# Redesigning a small helical binder against a DUF5069 domain, one variant at a time

The surface in question is a patch on a bacterial DUF5069 domain-containing protein, built mostly from helices and edged by loops. It mixes greasy and aromatic side chains with charged ones, so a binder has to satisfy both characters at once. The binder is a 70-residue minibinder whose first two helices, and the loop between them, do most of the touching. Structures and binding effects alike were computed here, not measured, and whether any of these designs really binds is unknown.

Target sequence: MDLTQSFPRSPKNKLSGLVMVPRMLDKARAYNANTLGEYIFPCPLDKIILEYMETDDEKIIRLVQKLGDKEIGLWIDKQCSNRSQIEKDRINNKILERKPDTQESLDYFTKIRDQIDPTHTDIVTWVDLLDLDENRIPPKTQQ

Starting binder sequence: MSRVEVARALLYIAENYDHSPSMRRRAAEIVLEENGFEGDPRLRRIAAAAFRDIRRGRRLYRELVREAES

Backbone model:
Amino acid sequence: MDLTQSFPRSPKNKLSGLVMVPRMLDKARAYNANTLGEYIFPCPLDKIILEYMETDDEKIIRLVQKLGDKEIGLWIDKQCSNRSQIEKDRINNKILERKPDTQESLDYFTKIRDQIDPTHTDIVTWVDLLDLDENRIPPKTQQ
Amino acid sequence: MSRVEVARALLYIAENYDHSPSMRRRAAEIVLEENGFEGDPRLRRIAAAAFRDIRRGRRLYRELVREAES
Repeated sequence: MDLTQSFPRSPKNKLSGLVMVPRMLDKARAYNANTLGEYIFPCPLDKIILEYMETDDEKIIRLVQKLGDKEIGLWIDKQCSNRSQIEKDRINNKILERKPDTQESLDYFTKIRDQIDPTHTDIVTWVDLLDLDENRIPPKTQQ
Repeated sequence: MSRVEVARALLYIAENYDHSPSMRRRAAEIVLEENGFEGDPRLRRIAAAAFRDIRRGRRLYRELVREAES
């Protein structure tokens, strides 16, 4: 994976029922290949998922050297086998629903969004803004 | 906003989600330019540190706060 020439997968993508994991694996692979560019591994959202899985970035780096996504998903299934679907939903929602929670941060969020694409006033979460910035959300069609 | 308030806004953005390089640069530039700090190397250093490692960003933020109170 060469992240100097492409985007990692969306933070919304799931592996083994957890958001962020496909994106994190893309970054871990790029880290191993020295093609991470200016992306950061582990970033704050990576750390949330790593803490939930009770593992760390060094383990993930080793797993991606040997395994593809399917095999890593099986490892995650075992790693989280004592966790309910309700617990997975809570961590996913924590990430997916995070949005500005002060007027100050809302003002800055709005300005960033409008600089990228002012047709998307429906975007209100940080992960959606990331998708917009990485060209996964097209401009809205006019009526 | 004050210089300290701008630094706090950058920390908030950094603490709570993944960043693309483009989004990180855009966020920092917008916050700095709108508040009149586009040429402030101290705030740029705080933003860069916070987006990579929030602990470093918080440490630099606390130094800025102490200077503002002295």

In the starting model, the binder's second helix lies along the target. Its Met23 sits among the target's Trp126, Leu129, Leu130 and Asp133, while Ile30 and Val31 cover the stretch around Tyr108 and Ile112. Charged binder residues work around them: Arg25 pairs with the target's Glu38, and Glu34 with its Lys111. In the loop before that helix, Tyr17 rests on Trp126 and Ser20 hydrogen-bonds to Asp133. Each variant below was built on the working design, meaning the best so far.

1. The first variant paired Asn16→Gln, at the end of helix 1, with Arg26→Trp, in helix 2. The modelled interaction got weaker, so the starting design remained the working design. Asn16 had no steady contact to lose. Arg26 had lain against the target's Ile112 and Ile116 and hydrogen-bonded to Gln115, whereas Trp26 could not be placed with confidence. Losing arginine's positive charge may have hurt, though the pairing leaves the blame unassigned.

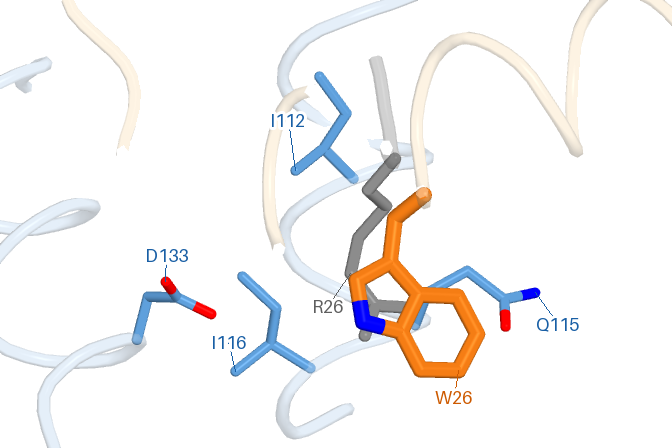
Arg26→Trp, with the target's Ile112, Gln115, Ile116 and Asp133; the old side chain is gray, the new one orange and the target's residues blue. In every panel, a dashed line is a polar contact in that particular model; the text goes by what most predictions agree on, which may be fewer bonds.

2. Next came Ser20→Phe in the loop and Phe51→Ser in helix 3. Together they were predicted to be strongly deleterious, and neither was kept. Ser20 had made a hydrogen bond to the target's Asp133, which a phenylalanine side chain cannot do; that is a likely part of the problem. Phe51 had no steady contact with the target, and neither new side chain was confidently positioned.

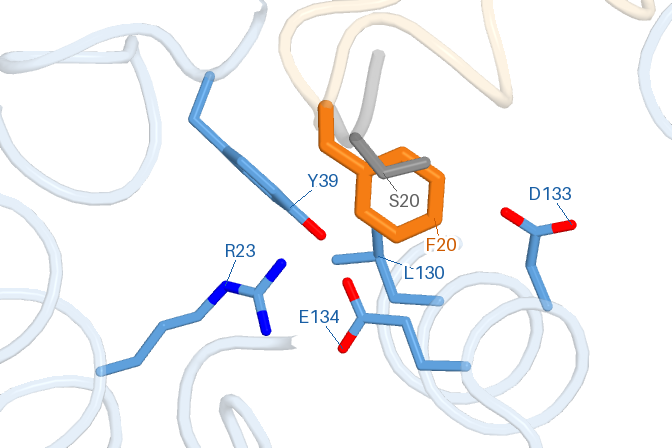
Ser20→Phe, shown with the target's Arg23, Tyr39, Leu130, Asp133 and Glu134.

3. Val31→Leu, in helix 2, was expected to enhance affinity, and it was carried forward. Both side chains pack against the target's Tyr108; leucine is slightly larger and probably offers it more nonpolar surface. Elsewhere, the binder's Asp18 gained a hydrogen bond to the backbone of Leu45 and a contact with Trp126, and Met23 reached Ile112. Glu34 lost its packing on Lys111.

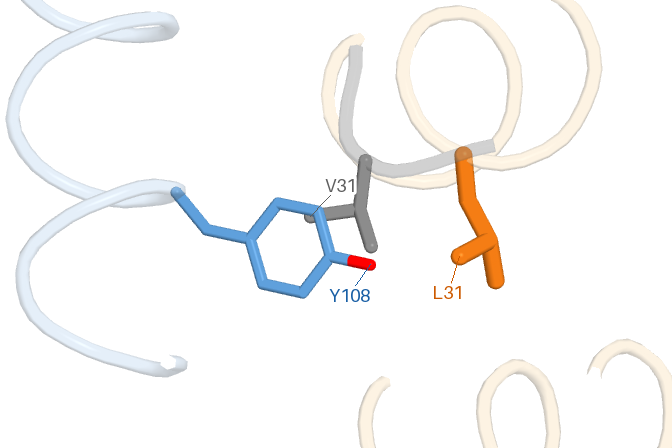
Val31→Leu, shown with the target's Tyr108.

4. Arg24→Leu, near the start of helix 2, was predicted to be deleterious, leaving the working design unchanged. Arg24 had hydrogen-bonded to the backbone of the target's Glu38 and packed on Ile40. Leu24 only grazed Ile40, and Asp18 lost its hydrogen bond to the backbone of Leu45. A nonpolar side chain cannot replace arginine's polar contact, which plausibly explains the drop.

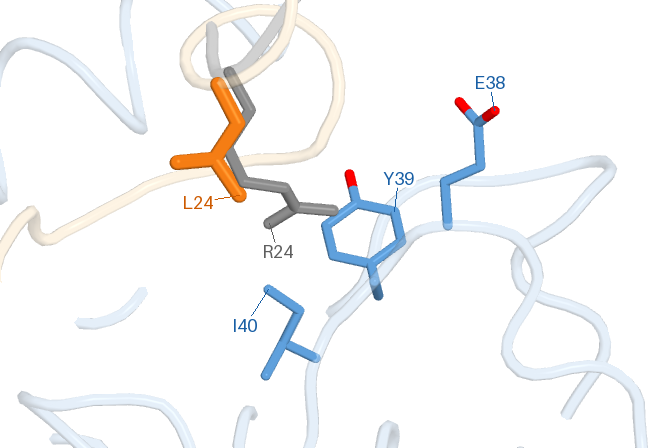
Arg24→Leu, shown with the target's Glu38, Tyr39 and Ile40.

5. With Met23→Val, the modelled interaction became much weaker, and the swap was dropped. Met23 sat in the greasiest part of the interface, touching the target's Ile112, Trp126, Leu129, Leu130 and Asp133. Valine is nonpolar too, but smaller, and probably fills less of this space. The model gave no reliable placement for it.

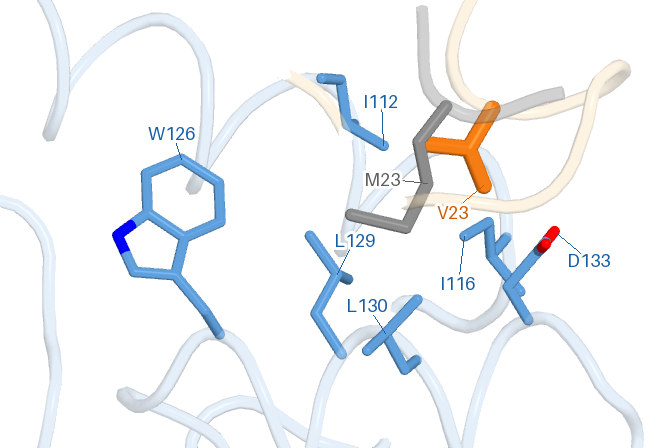
Met23→Val, shown with the target's Ile112, Ile116, Trp126, Leu129, Leu130 and Asp133.

6. Ala27→Leu, in the middle of helix 2, was expected to reduce affinity sharply, and it was not adopted. Ala27 made only light contact with the target's Tyr108 and Ile112. A larger nonpolar residue might seem welcome there, yet Leu27 had no dependable position in the model. The contacts do not explain why the penalty was so large.

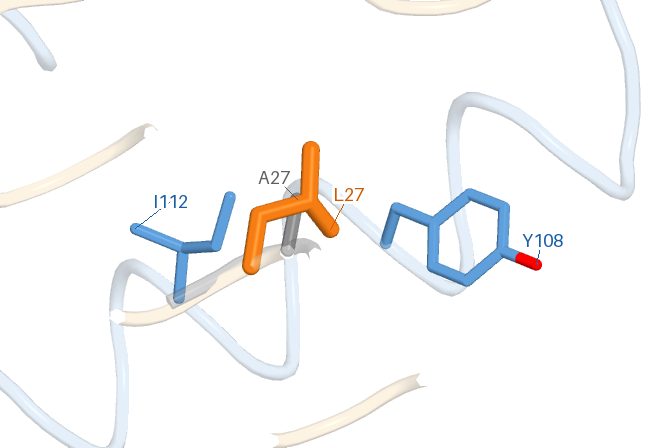
Ala27→Leu, shown with the target's Tyr108 and Ile112.

7. Ser20→Asn and Arg26→Tyr were tested together and predicted to be highly deleterious, so the working design stood. The swaps disturbed two polar contacts: Ser20 with the target's Asp133, and Arg26 with Gln115. Asparagine and tyrosine can both form hydrogen bonds, but neither was modelled confidently here. Tyrosine also lacks arginine's positive charge, a possible factor, although the two effects cannot be separated.

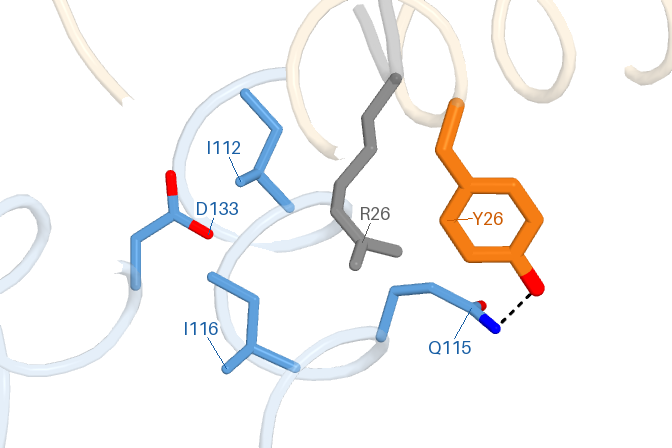
Arg26→Tyr, shown with the target's Ile112, Gln115, Ile116 and Asp133.

8. Another pair, Glu15→Arg in helix 1 and Arg25→Leu in helix 2, left the predicted interaction far weaker and went no further. Glu15 had merely brushed the target's Pro44. Arg25 had formed a salt bridge with Glu38, and uncharged leucine cannot do so. That loss is a reasonable suspect, but the variant does not isolate it from the charge reversal at position 15.

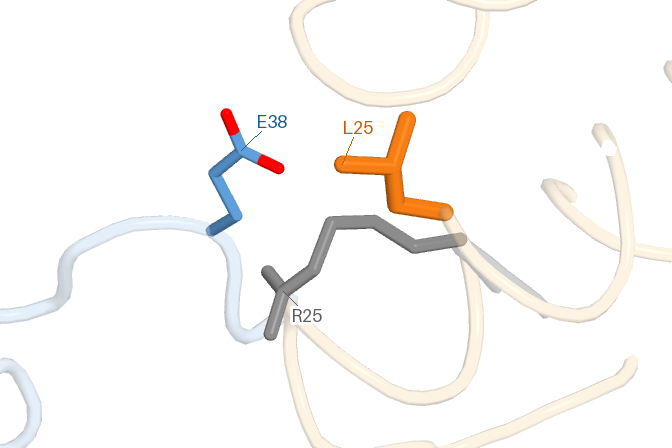
Arg25→Leu, shown with the target's Glu38.

9. Ala9→Asn and Asn16→Gln, both in helix 1, were predicted to be neutral as a pair, and the working design was retained. Asn9 lightly touched the target's Glu104, while Gln16 gave up the faint contacts Asn16 had made with Pro44 and Arg98. Further away, Arg26 gained a salt bridge with Asp133. Against that, Asp18 lost its contacts with the Leu45 backbone and Trp126, and Met23 lost Ile112. These gains and losses may roughly offset one another.

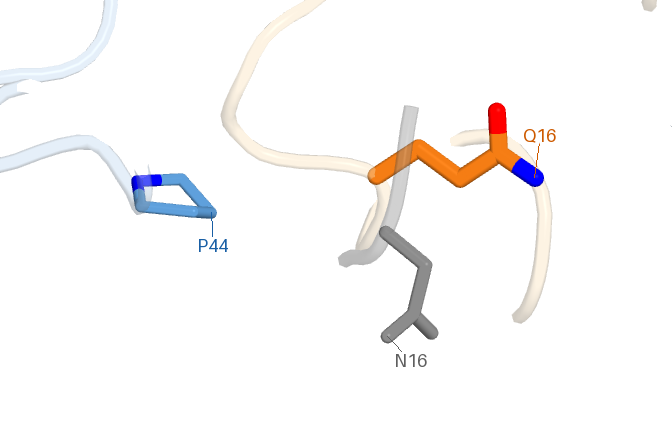
Asn16→Gln, shown with the target's Pro44.

10. Ile30→Val, in helix 2, was expected to reduce affinity, so isoleucine stayed. Ile30 packed on the target's Tyr108, Lys111 and Gln115, a mostly nonpolar contact made beside polar neighbors. Valine keeps the character but is one carbon smaller, and it was not confidently placed. The lost bulk may be what mattered.

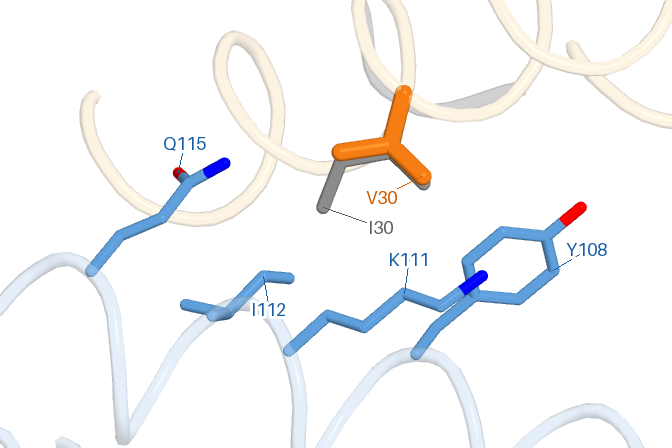
Ile30→Val, shown with the target's Tyr108, Lys111, Ile112 and Gln115.

11. Arg26→Phe was tried alone, and the modelled interaction got much weaker; the working design kept its arginine. Arg26 combines packing on the target's Ile112 and Ile116 with a hydrogen bond to Gln115. Phenylalanine offers nonpolar surface but neither the charge nor the hydrogen bond, a plausible reason for the loss. Its own pose was uncertain.

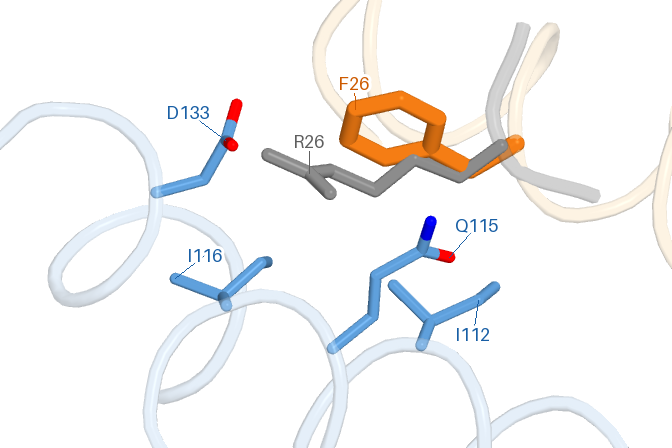
Arg26→Phe, shown with the target's Ile112, Gln115, Ile116 and Asp133.

12. Ala14→Phe in helix 1 and Met23→Ile in helix 2 were together predicted to be beneficial, and both entered the working design. Ile23 kept contact with the target's Ile112, Leu129, Leu130 and Asp133 but let go of Trp126. Phe14 made no steady contact, where Ala14 had faintly touched Ile40. Phe51 now packed on Glu38, while Asp18 lost its hydrogen bond to the backbone of Leu45. Isoleucine's nonpolar bulk suits its greasy surroundings, but the gain cannot be credited to either swap.

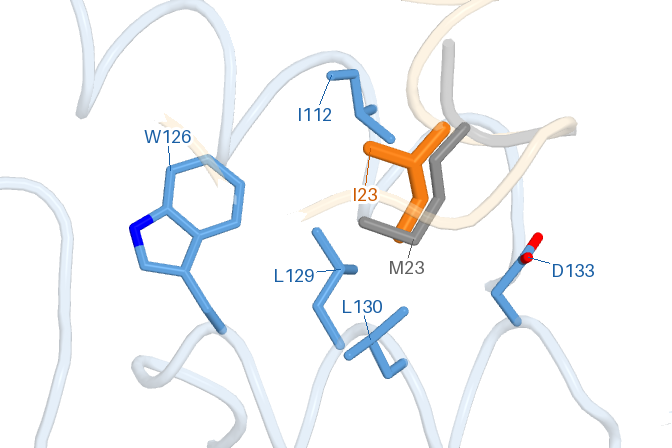
Met23→Ile, shown with the target's Ile112, Trp126, Leu129, Leu130 and Asp133.

13. Pro21→Leu, at the start of helix 2, was predicted to be severely deleterious and was set aside. Pro21 packed on the target's Glu38 and Tyr39, and Leu21 had no trustworthy position. Since leucine is also nonpolar, polarity does not account for the result, and the contacts leave the cause open.

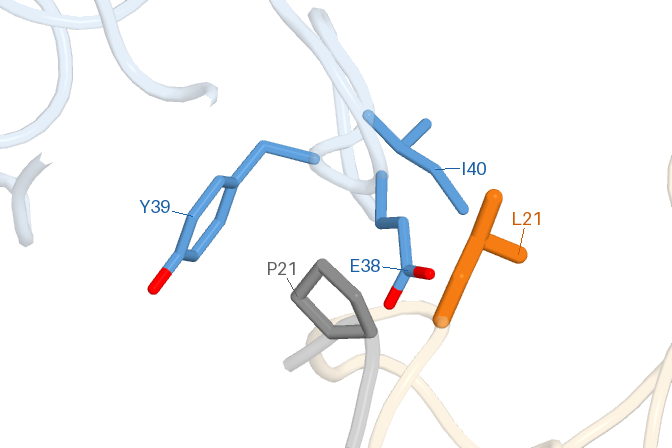
Pro21→Leu, shown with the target's Glu38, Tyr39 and Ile40.

14. Asp18→Glu in the loop and Ile23→Val in helix 2 were expected to reduce affinity greatly, and the working design did not change. Glu18 kept the negative charge and touched more of the target, adding Cys43 and Pro44 to Leu45. Val23 held on to Ile112, Leu129 and Asp133 but lost Leu130. Valine's smaller size may have contributed, though the share of each swap is unknown.

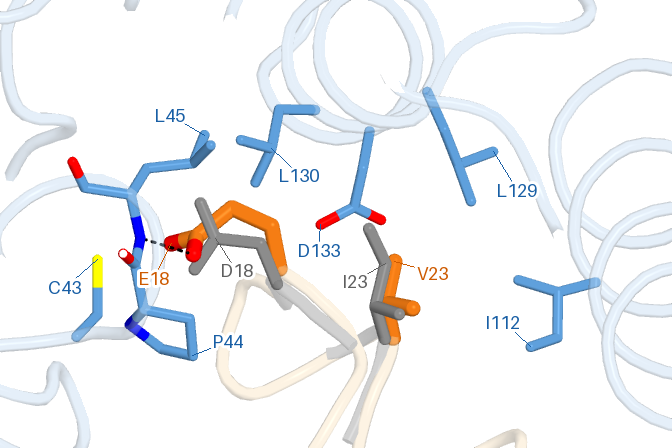
Asp18→Glu and Ile23→Val, shown with the target's Cys43, Pro44, Leu45, Ile112, Leu129, Leu130 and Asp133.

15. Pro21→Ala and Arg24→Glu, both in helix 2, made the predicted interaction much weaker, and both were discarded. Pro21 had packed on the target's Glu38 and Tyr39, and Arg24 on Ile40; neither replacement settled into a clear pose. Placing a negative charge near the target's own Glu38 probably causes repulsion, but the loss of proline may matter as well.

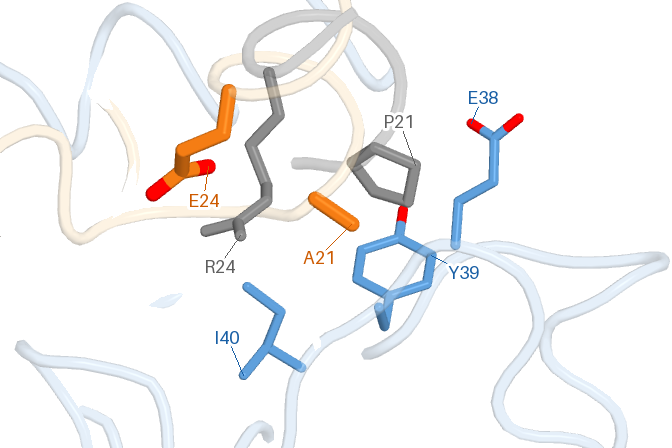
Pro21→Ala and Arg24→Glu, shown with the target's Glu38, Tyr39 and Ile40.

16. Tyr17→Gln, in the loop, weakened the modelled interaction, so tyrosine remained. Tyr17 packed on the target's Ser105 and Trp126, while Gln17 did little more than brush Pro44. Asp18 recovered its hydrogen bond to the backbone of Leu45, evidently without making up the difference. Glutamine has no aromatic ring to set against Trp126, the likeliest reason for the decline.

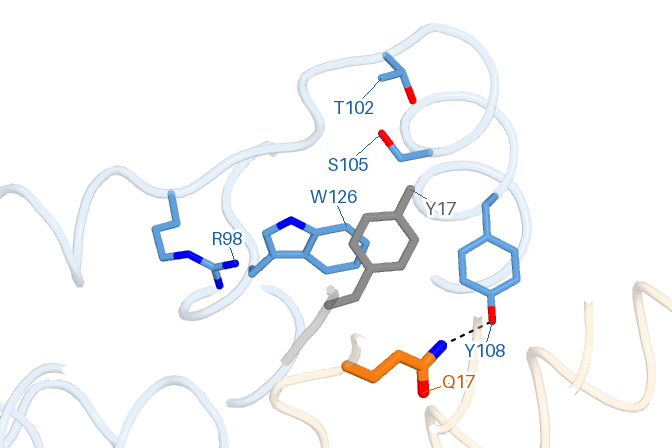
Tyr17→Gln, shown with the target's Arg98, Thr102, Ser105, Tyr108 and Trp126.

17. Ile13→Phe in helix 1 and Phe51→Met in helix 3 were predicted to be beneficial as a pair, and both were carried forward. Ile13 had no steady contact, but Phe13 packed on the target's Trp126, aromatic against aromatic. Met51 stayed on Glu38, as Phe51 had, and Glu34 regained packing on Lys111. The new contact at Trp126 is an attractive explanation, not an isolated one.

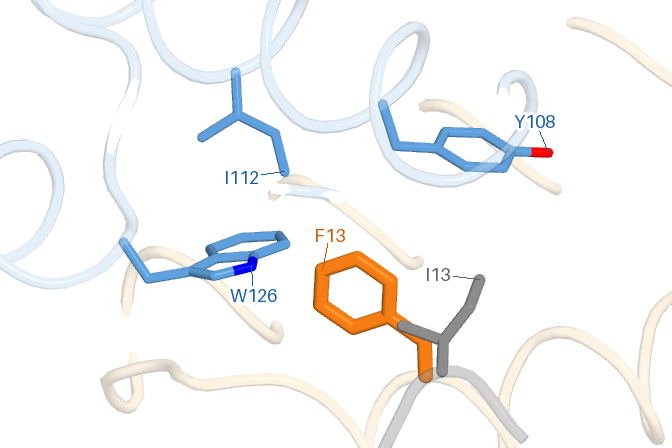
Ile13→Phe, shown with the target's Tyr108, Ile112 and Trp126.

18. Ala27→Phe, in helix 2, was expected to enhance affinity and joined the working design. Ala27 had only skimmed the target's Ile112; Phe27 packed on Tyr108. Its aromatic ring probably suits that tyrosine, a feature the earlier leucine lacked. The packing of Glu34 on Lys111 was lost again.

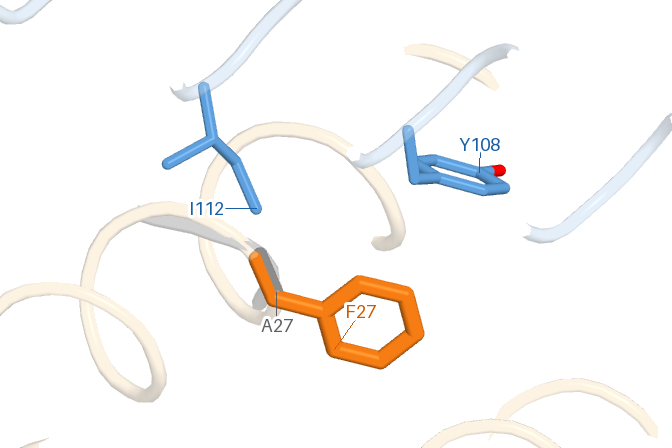
Ala27→Phe, shown with the target's Tyr108 and Ile112.

That last variant is the overall best. It carries Ile13→Phe, Ala14→Phe, Met23→Ile, Ala27→Phe, Val31→Leu and Phe51→Met, and its predicted interaction is far stronger than the starting design's.

Final binder sequence: MSRVEVARALLYFFENYDHSPSIRRRFAEILLEENGFEGDPRLRRIAAAAMRDIRRGRRLYRELVREAES

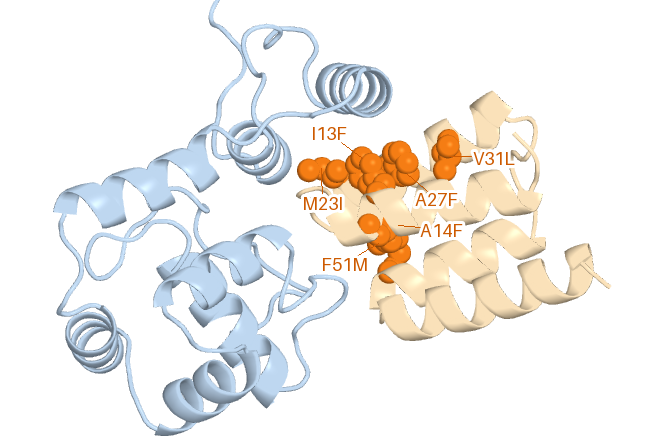
The whole final complex, with the target in pale blue, the binder in pale orange and the side chains that differ from the start as orange spheres.

What does this target want from a binder? The predictions favor a second helix that alternates nonpolar and charged contacts. Position 23 needs a nonpolar side chain larger than valine: methionine and isoleucine both served, though isoleucine arrived alongside another swap. Isoleucine at 30 and leucine at 31 suit the surface around the target's Tyr108. Position 27 favors phenylalanine, but not leucine, so size alone is a poor guide there.

Arginine is favored at 24 and 26, where every replacement tried was predicted to hurt. It also looks valuable at 25, opposite the target's Glu38, although that swap was never tested alone. Proline at 21 is worth keeping, even if the contacts do not say why. In the loop, Tyr17 provides an aromatic partner for the target's Trp126, and Phe13 may add another. Ser20 appears useful for its hydrogen bond to Asp133, with the caution that it was changed only in pairs.

The predictions advise against trading the arginines for greasy or aromatic residues, placing negative charge near Glu38, or trimming the nonpolar side chains at 23 and 30.